The surface this binder covered, on a FecR family protein from Pedobacter aquatilis, was an exposed strand edge and the helix beside it, with greasy side chains between them and charges around the rim.

Here was the target: ITDTKQTDNTKINTLTTANGETAKVILPDGTKVWLNAASSISYPSSFAAAPRREVRLSGEAYFEAAHDNKHPFVVSSANQTVTVLGTQFDISAYHDDNTTKTTLLEGTVQVKTSLSQNSKTSRNAATLNTNPENSLTLNPGQQSSLTPAGILSAKEVKPELFIDWKEGYFAFDKEPLGSIMKRVGRWYDVEFIFDDPTIKEERFYGTLSRFDNLNKMLNAISKGSEVNFKIEGKVIRISR

And here was the starting minibinder, 79 residues long: MRKREKVVLILQLLKEEVEEVKELLKERFGISDDELEVIDEPDGTAFLIAKYERDEEEIYGDPLDYVRAFLRERRRRRR

A model of the two together, with the target as the first chain:
Amino acid sequence: ITDTKQTDNTKINTLTTANGETAKVILPDGTKVWLNAASSISYPSSFAAAPRREVRLSGEAYFEAAHDNKHPFVVSSANQTVTVLGTQFDISAYHDDNTTKTTLLEGTVQVKTSLSQNSKTSRNAATLNTNPENSLTLNPGQQSSLTPAGILSAKEVKPELFIDWKEGYFAFDKEPLGSIMKRVGRWYDVEFIFDDPTIKEERFYGTLSRFDNLNKMLNAISKGSEVNFKIEGKVIRISR
Amino acid sequence: MRKREKVVLILQLLKEEVEEVKELLKERFGISDDELEVIDEPDGTAFLIAKYERDEEEIYGDPLDYVRAFLRERRRRRR
Repeated sequence: ITDTKQTDNTKINTLTTANGETAKVILPDGTKVWLNAASSISYPSSFAAAPRREVRLSGEAYFEAAHDNKHPFVVSSANQTVTVLGTQFDISAYHDDNTTKTTLLEGTVQVKTSLSQNSKTSRNAATLNTNPENSLTLNPGQQSSLTPAGILSAKEVKPELFIDWKEGYFAFDKEPLGSIMKRVGRWYDVEFIFDDPTIKEERFYGTLSRFDNLNKMLNAISKGSEVNFKIEGKVIRISR
Repeated sequence: MRKREKVVLILQLLKEEVEEVKELLKERFGISDDELEVIDEPDGTAFLIAKYERDEEEIYGDPLDYVRAFLRERRRRRR
């Protein structure tokens, strides 16, 4: 009995993508994970000895979690925990974004707010689910948002627009230019600086290929927004 | 006076799709030719850019939704 626990030398693997990189990995349970640019996932070499299939995420990933009713799949990211039994979902949890978003394509997802001190600093919080109001169950077509203030909410979305990066394009659905350029910057490994911050609030609809060169994309955006781009190495200044 | 919002739509299309998408936008959203710009690319694609205004309070269909549905149906017929 005790030898089984002592002989389970589970190692933690970490996969990290830089700006401009994506990756795909198959976890020990058969779960498929697509990792977007500037992201990191940590997972054990085996789930066999654990009651839950636990991983940690920074950045963005799309999951096709292997179905297993007896061993829930759990993703910890930022201040939230996502629990599934076998679903298709996306989590976007970049530190430089204001919100953490979970988008459900198929199945059912429970999203819970992690307390600021994490479960490793408070066993009482981990052993009792004392935050029922900070939990949501999502159905397909729903997206949760968690703000830095800890407000967890859900809304209806078109979930395919939130896995655009996996499908090879950027999709914008009334998206502020500031948000668009953060996503573009992570993919092309550039930093956009707005000379006039009011330009960030201009909203766009559309789709652009992620496989075009940056100049092609910037030309199209320049026409739509009537802005100018000044390229200074990996820094690109945006002005009227 | 009603509040107006600017809509900016940027679509990367195949050149053969451009005219049909332009007609969809004109018919569905009342967009005029002077509110549309096409940037041709050497690789057989083009950018279609629409810049127009609409009433904020009106419930319009999402222009992206209409275009994506149209292209999905058109591309099915080519298969």

The binder's first strand paired, backbone to backbone, with target Tyr205 and Thr207. Every structure and outcome came from computational prediction, not measurement. Each variant was made by changing the running best binder.

We began with glutamate 5 to threonine and isoleucine 39 to methionine, which left the predicted hold looser than at the start. Met39 reached beyond target Lys223 to Asn219 and Ala220, but Thr5 lost the salt bridge to target Lys174. Perhaps the extra packing could not repay that loss.

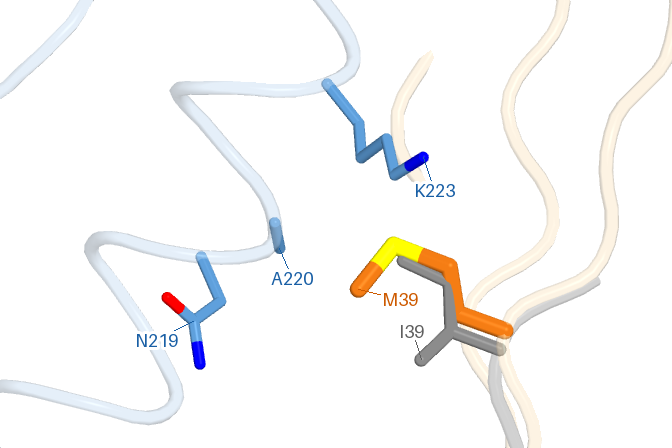
Isoleucine 39 to methionine, old side chain gray and new orange, with target Asn219, Ala220 and Lys223 in blue. In every panel, a dashed line is a polar contact in that particular model; the text follows the consensus of the predictions, so the two can differ.

Glutamine 12 to leucine with arginine 68 to methionine performed worse in the model than the running best. Leu12 kept the backbone pairing but gave up hydrogen bonds to target Ser209 and Asp212, and Met68 lost one to target Tyr169. Greasy side chains could not replace those bonds, which probably explained the setback.

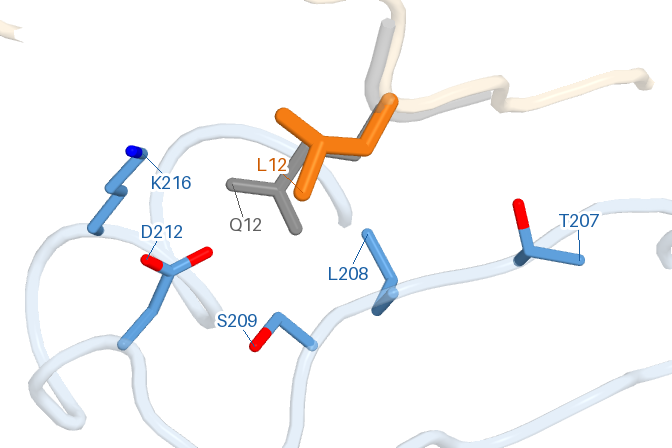
Glutamine 12 to leucine, near target Thr207, Ser209 and Asp212.

Next to the running best, isoleucine 10 to phenylalanine with glutamine 12 to isoleucine was predicted to bind far worse. Both original residues had paired with the target strand, and Ile10 had nestled against target Phe204 and Ala220. Neither replacement could be placed reliably, so crowding by the ring was only a guess.

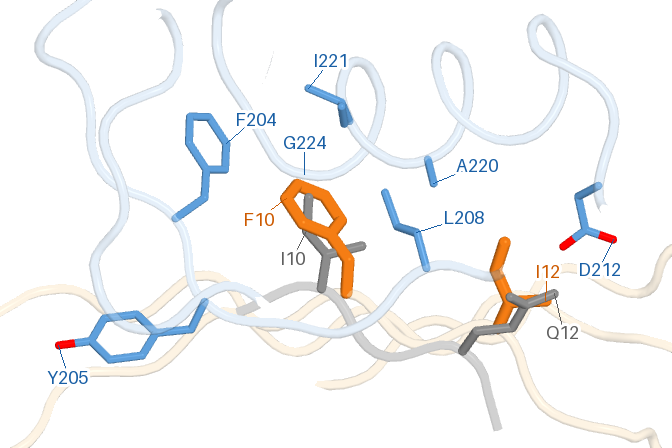
Isoleucine 10 to phenylalanine and glutamine 12 to isoleucine, near target Phe204, Asp212 and Ala220.

Leucine 9 to valine with lysine 22 to arginine left the computed hold about as it was. Valine lay against target Tyr205 as leucine had, and position 22 made no lasting contact either way. We still had our starting design.

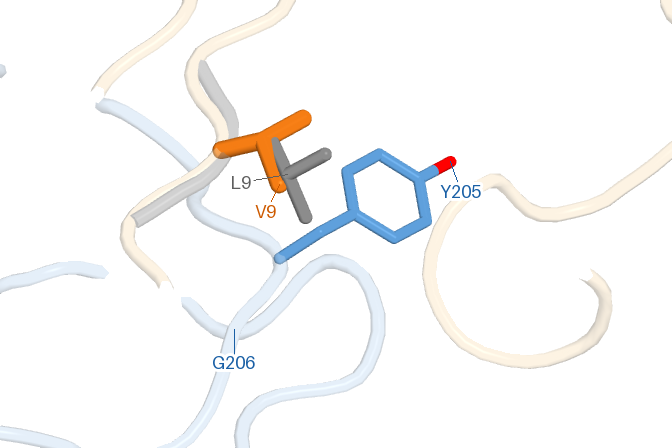
Leucine 9 to valine, beside target Tyr205 and Gly206.

Aspartate 62 to asparagine with arginine 72 to lysine outperformed the running best in the prediction. In a binder loop, Asp62 had put a negative charge beside target Asp173. Neutral asparagine hydrogen-bonded to that residue instead, still touching target Tyr205. Since position 72 stayed off the interface, relieved repulsion seemed the likelier cause, though no variant isolated it. Both changes were carried forward.

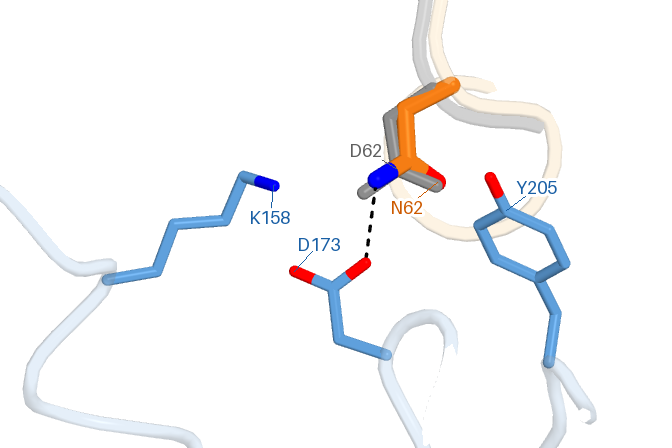
Aspartate 62 to asparagine, with target Lys158, Asp173 and Tyr205.

Compared with this new running best, glutamate 5 to aspartate with arginine 68 to glutamate was expected to bind far worse. Asp5, presumably too short, lost the salt bridge to target Lys174. Arg68 had only grazed the target around Glu160, where another acid might have been repelled. Binder Arg54 also lost its hydrogen bond to target Tyr205.

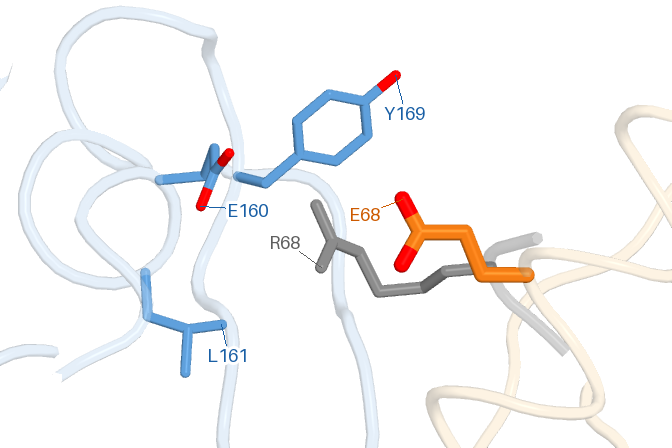
Arginine 68 to glutamate, near target Glu160, Leu161 and Tyr169.

Valine 8 to tyrosine with aspartate 65 to glutamate left the modelled grip much the same. Tyr8 stayed on target Phe204 and traded Gly224 for Glu202 and Ser225, while Glu65 touched target Lys158 without the former salt bridge. Gains and losses may have cancelled, and neither change was kept.

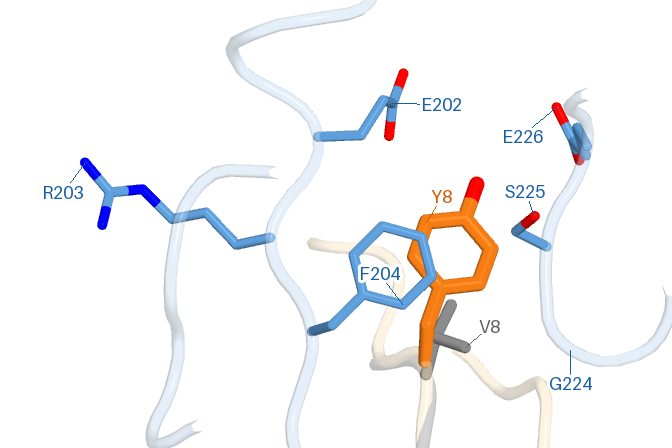
Valine 8 to tyrosine, with target Glu202, Phe204 and Ser225.

Valine 8 to alanine with leucine 9 to glutamine fared far worse in the model. The strand pairing survived, but Ala8 no longer reached target Gly224, and Gln9 set a polar side chain against target Tyr205. Thinner hydrophobic cover was a plausible cause.

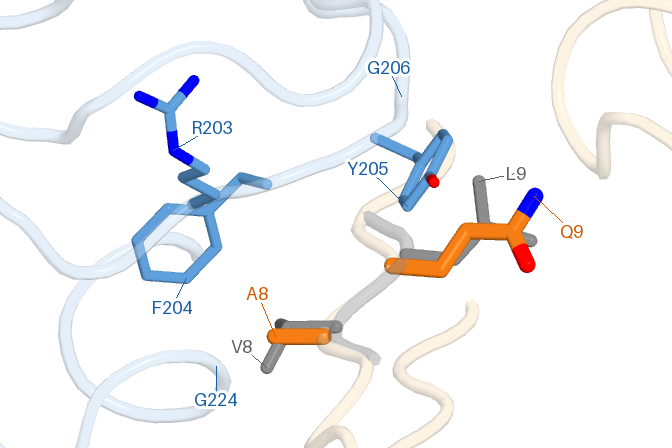
Valine 8 to alanine and leucine 9 to glutamine, by target Phe204, Tyr205 and Gly224.

Isoleucine 39 to valine with phenylalanine 47 to methionine was predicted to bind worse than the running best. These sheet positions kept their target partners: Lys223 for the first, and Leu208, Lys216 and Ala220 for the second. The contacts therefore offered no explanation, though smaller side chains may have fitted less snugly.

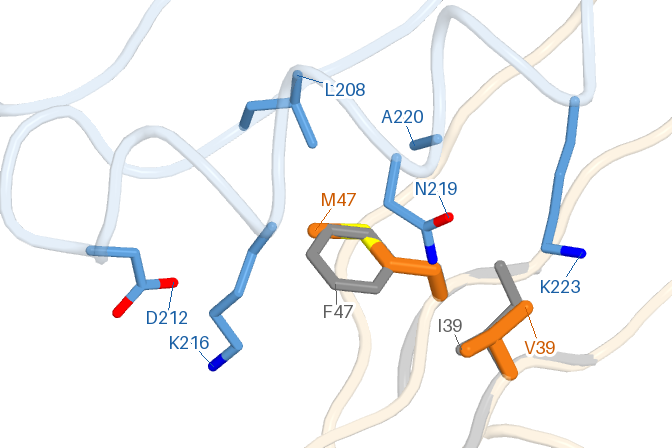
Isoleucine 39 to valine and phenylalanine 47 to methionine, facing target Leu208, Lys216, Ala220 and Lys223.

Asparagine 62 to aspartate with leucine 64 to tryptophan left the predicted hold far looser. The like-charge pairing with target Asp173 returned. On the binder's second helix, Leu64 had rested on target Tyr205 and Gly206; tryptophan touched much more, but binder Gln12 lost its backbone bond and Pro63 left target Tyr205. The bulky ring may have pried its neighbours away.

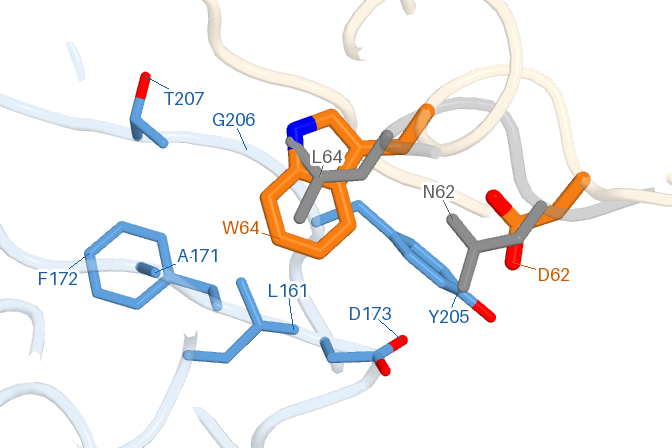
Asparagine 62 to aspartate and leucine 64 to tryptophan, near target Asp173, Tyr205 and Gly206.

Aspartate 43 to methionine with leucine 64 to methionine performed far worse in the calculation. Loop residue 43 escaped the like charge of target Asp212 but lost its salt bridge to Lys216. Met64 kept leucine's partners. The missing bridge or methionine's greater flexibility could have been responsible.

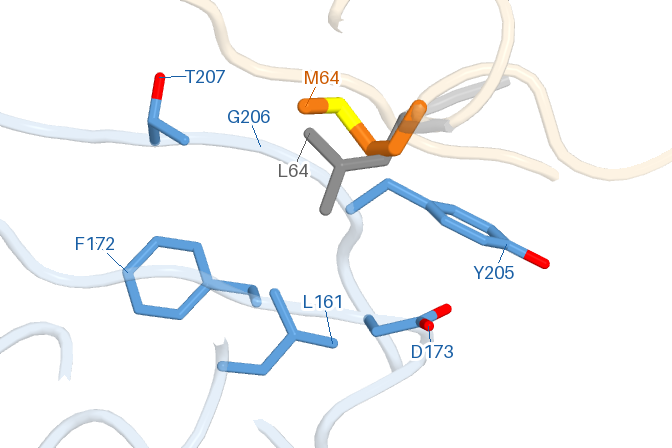
Leucine 64 to methionine, over target Tyr205 and Gly206.

Beside the running best, lysine 51 to asparagine with asparagine 62 to glutamine was expected to bind far worse. Asn51 found a hydrogen bond to the backbone of target Gly224, but surrendered lysine's bond to Lys223 and salt bridge to Glu226. Gln62, one carbon longer, lost both target Asp173 and Tyr205, suggesting that reach mattered.

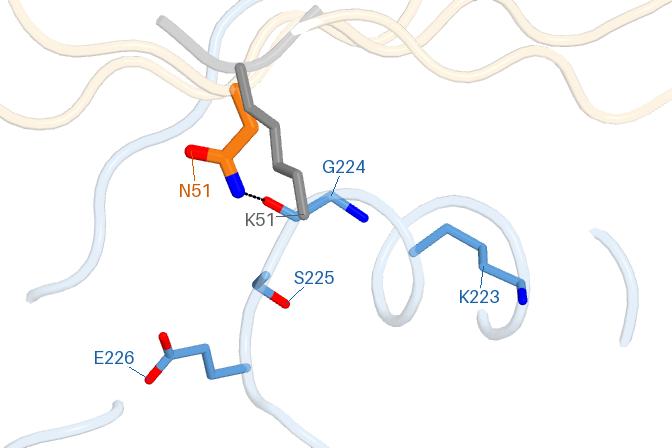
Lysine 51 to asparagine, near target Lys223, Gly224 and Glu226.

Isoleucine 49 to tryptophan with arginine 54 to leucine, both on the third strand, greatly loosened the computed hold. Trp49 spread from target Lys223 onto Ala220 and Gly224, apparently displacing binder Lys51. Leu54 could not make arginine's hydrogen bond to target Tyr205 and merely brushed it.

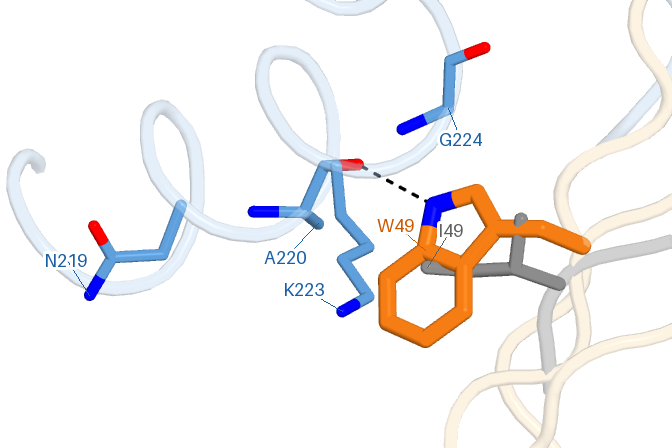
Isoleucine 49 to tryptophan, against target Ala220, Lys223 and Gly224.

Glutamate 41 to threonine with leucine 64 to glutamine did far worse than the running best in the model. Thr41 still touched target Lys216, though without a complementary charge. Gln64 left target Tyr205 and hydrogen-bonded to the backbone of Phe172 and Gly206. Those bonds may not have repaid stripping water from an amide.

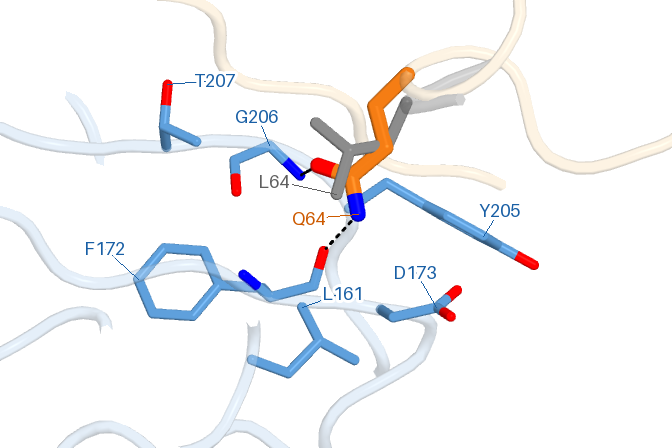
Leucine 64 to glutamine, with target Phe172, Tyr205 and Gly206.

Tyrosine 66 to alanine with arginine 74 to tyrosine was predicted to bind better than the running best. Neither position on the second helix touched the target steadily, before or after, so contacts did not explain it. An effect on the binder's own fold was possible. Both changes were carried forward.

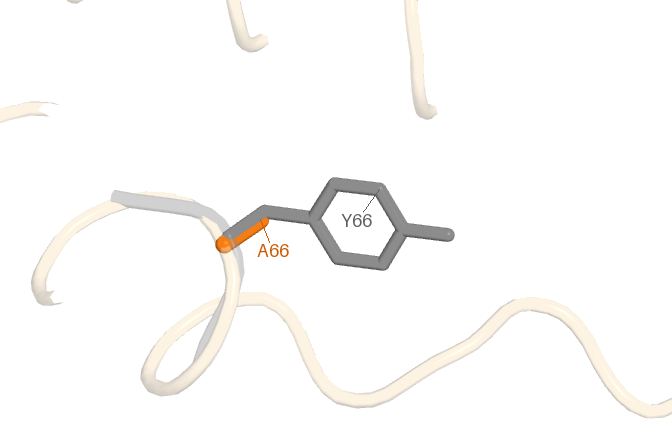
Tyrosine 66 to alanine, with no target residue close enough to draw.

Aspartate 55 to proline with glutamate 58 to serine left the predicted hold essentially unchanged. Old and new residues alike lacked lasting target contacts, and the running best stood.

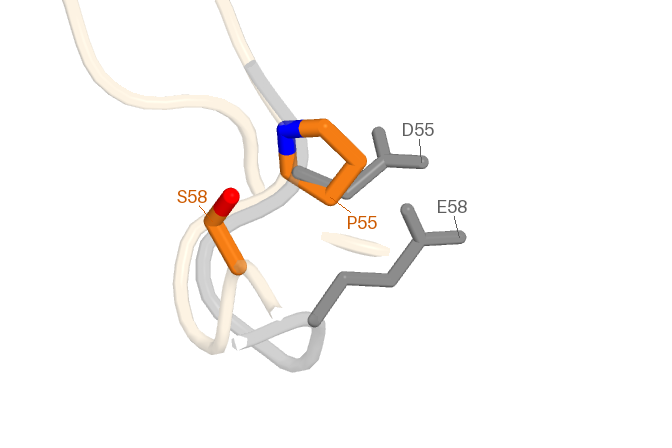
Aspartate 55 to proline and glutamate 58 to serine, with no target residue nearby.

Proline 42 to aspartate with tyrosine 60 to lysine performed on par with the running best in the model. Neither loop position engaged the target. Binder Glu41 gained a salt bridge to target Lys216 without evident benefit, and the changes were dropped.

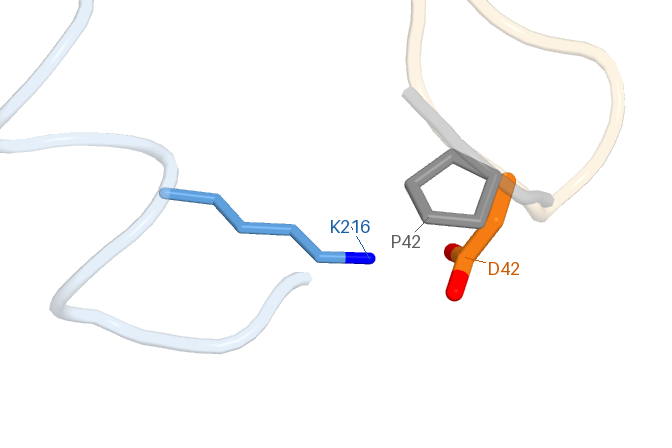
Proline 42 to aspartate, near target Lys216.

Proline 63 to isoleucine with aspartate 65 to glutamate was computed to bind far worse. Glu65 kept the salt bridge to target Lys158, but target Tyr205 lost both the proline's packing and the hydrogen bond from binder Arg54. Glu65 had appeared earlier without net harm, so suspicion fell on removing the rigid proline from the start of the helix.

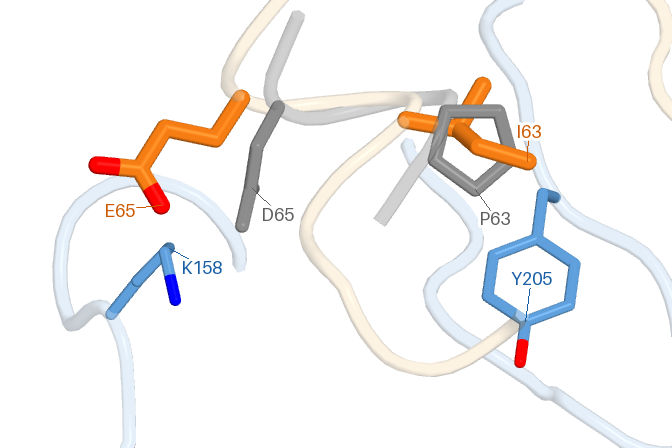
Proline 63 to isoleucine and aspartate 65 to glutamate, with target Lys158 and Tyr205.

The overall best thus combined aspartate 62 to asparagine, tyrosine 66 to alanine, arginine 72 to lysine and arginine 74 to tyrosine. It was predicted to bind far better than the start, with a confidently modelled interface.

Its sequence was: MRKREKVVLILQLLKEEVEEVKELLKERFGISDDELEVIDEPDGTAFLIAKYERDEEEIYGNPLDAVRAFLKEYRRRRR

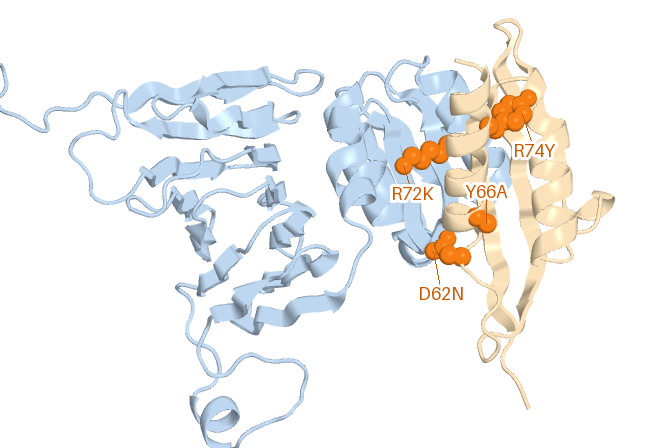
The final complex, target pale blue and binder pale orange, with side chains that differ from the start as orange spheres.

So what did this target want? Changes came in pairs, so each lesson was an inference. The predictions favored a binder strand paired with target Tyr205 and Thr207, with substantial hydrophobic side chains at 8 and 9, isoleucine at 10 and hydrogen-bonding glutamine at 12, backed by Ile39, Phe47 and Ile49 against the target helix. Around target Tyr205, they favored binder Arg54, neutral Asn62, Pro63 and Leu64. At the rim, they favored binder Glu5, Asp43 and Lys51 opposite target Lys174, Lys216 and Glu226, respectively. They argued against breaking those salt bridges, against an acid at binder position 62, and against large rings at 10, 49 or 64, even where a ring touched more of the target.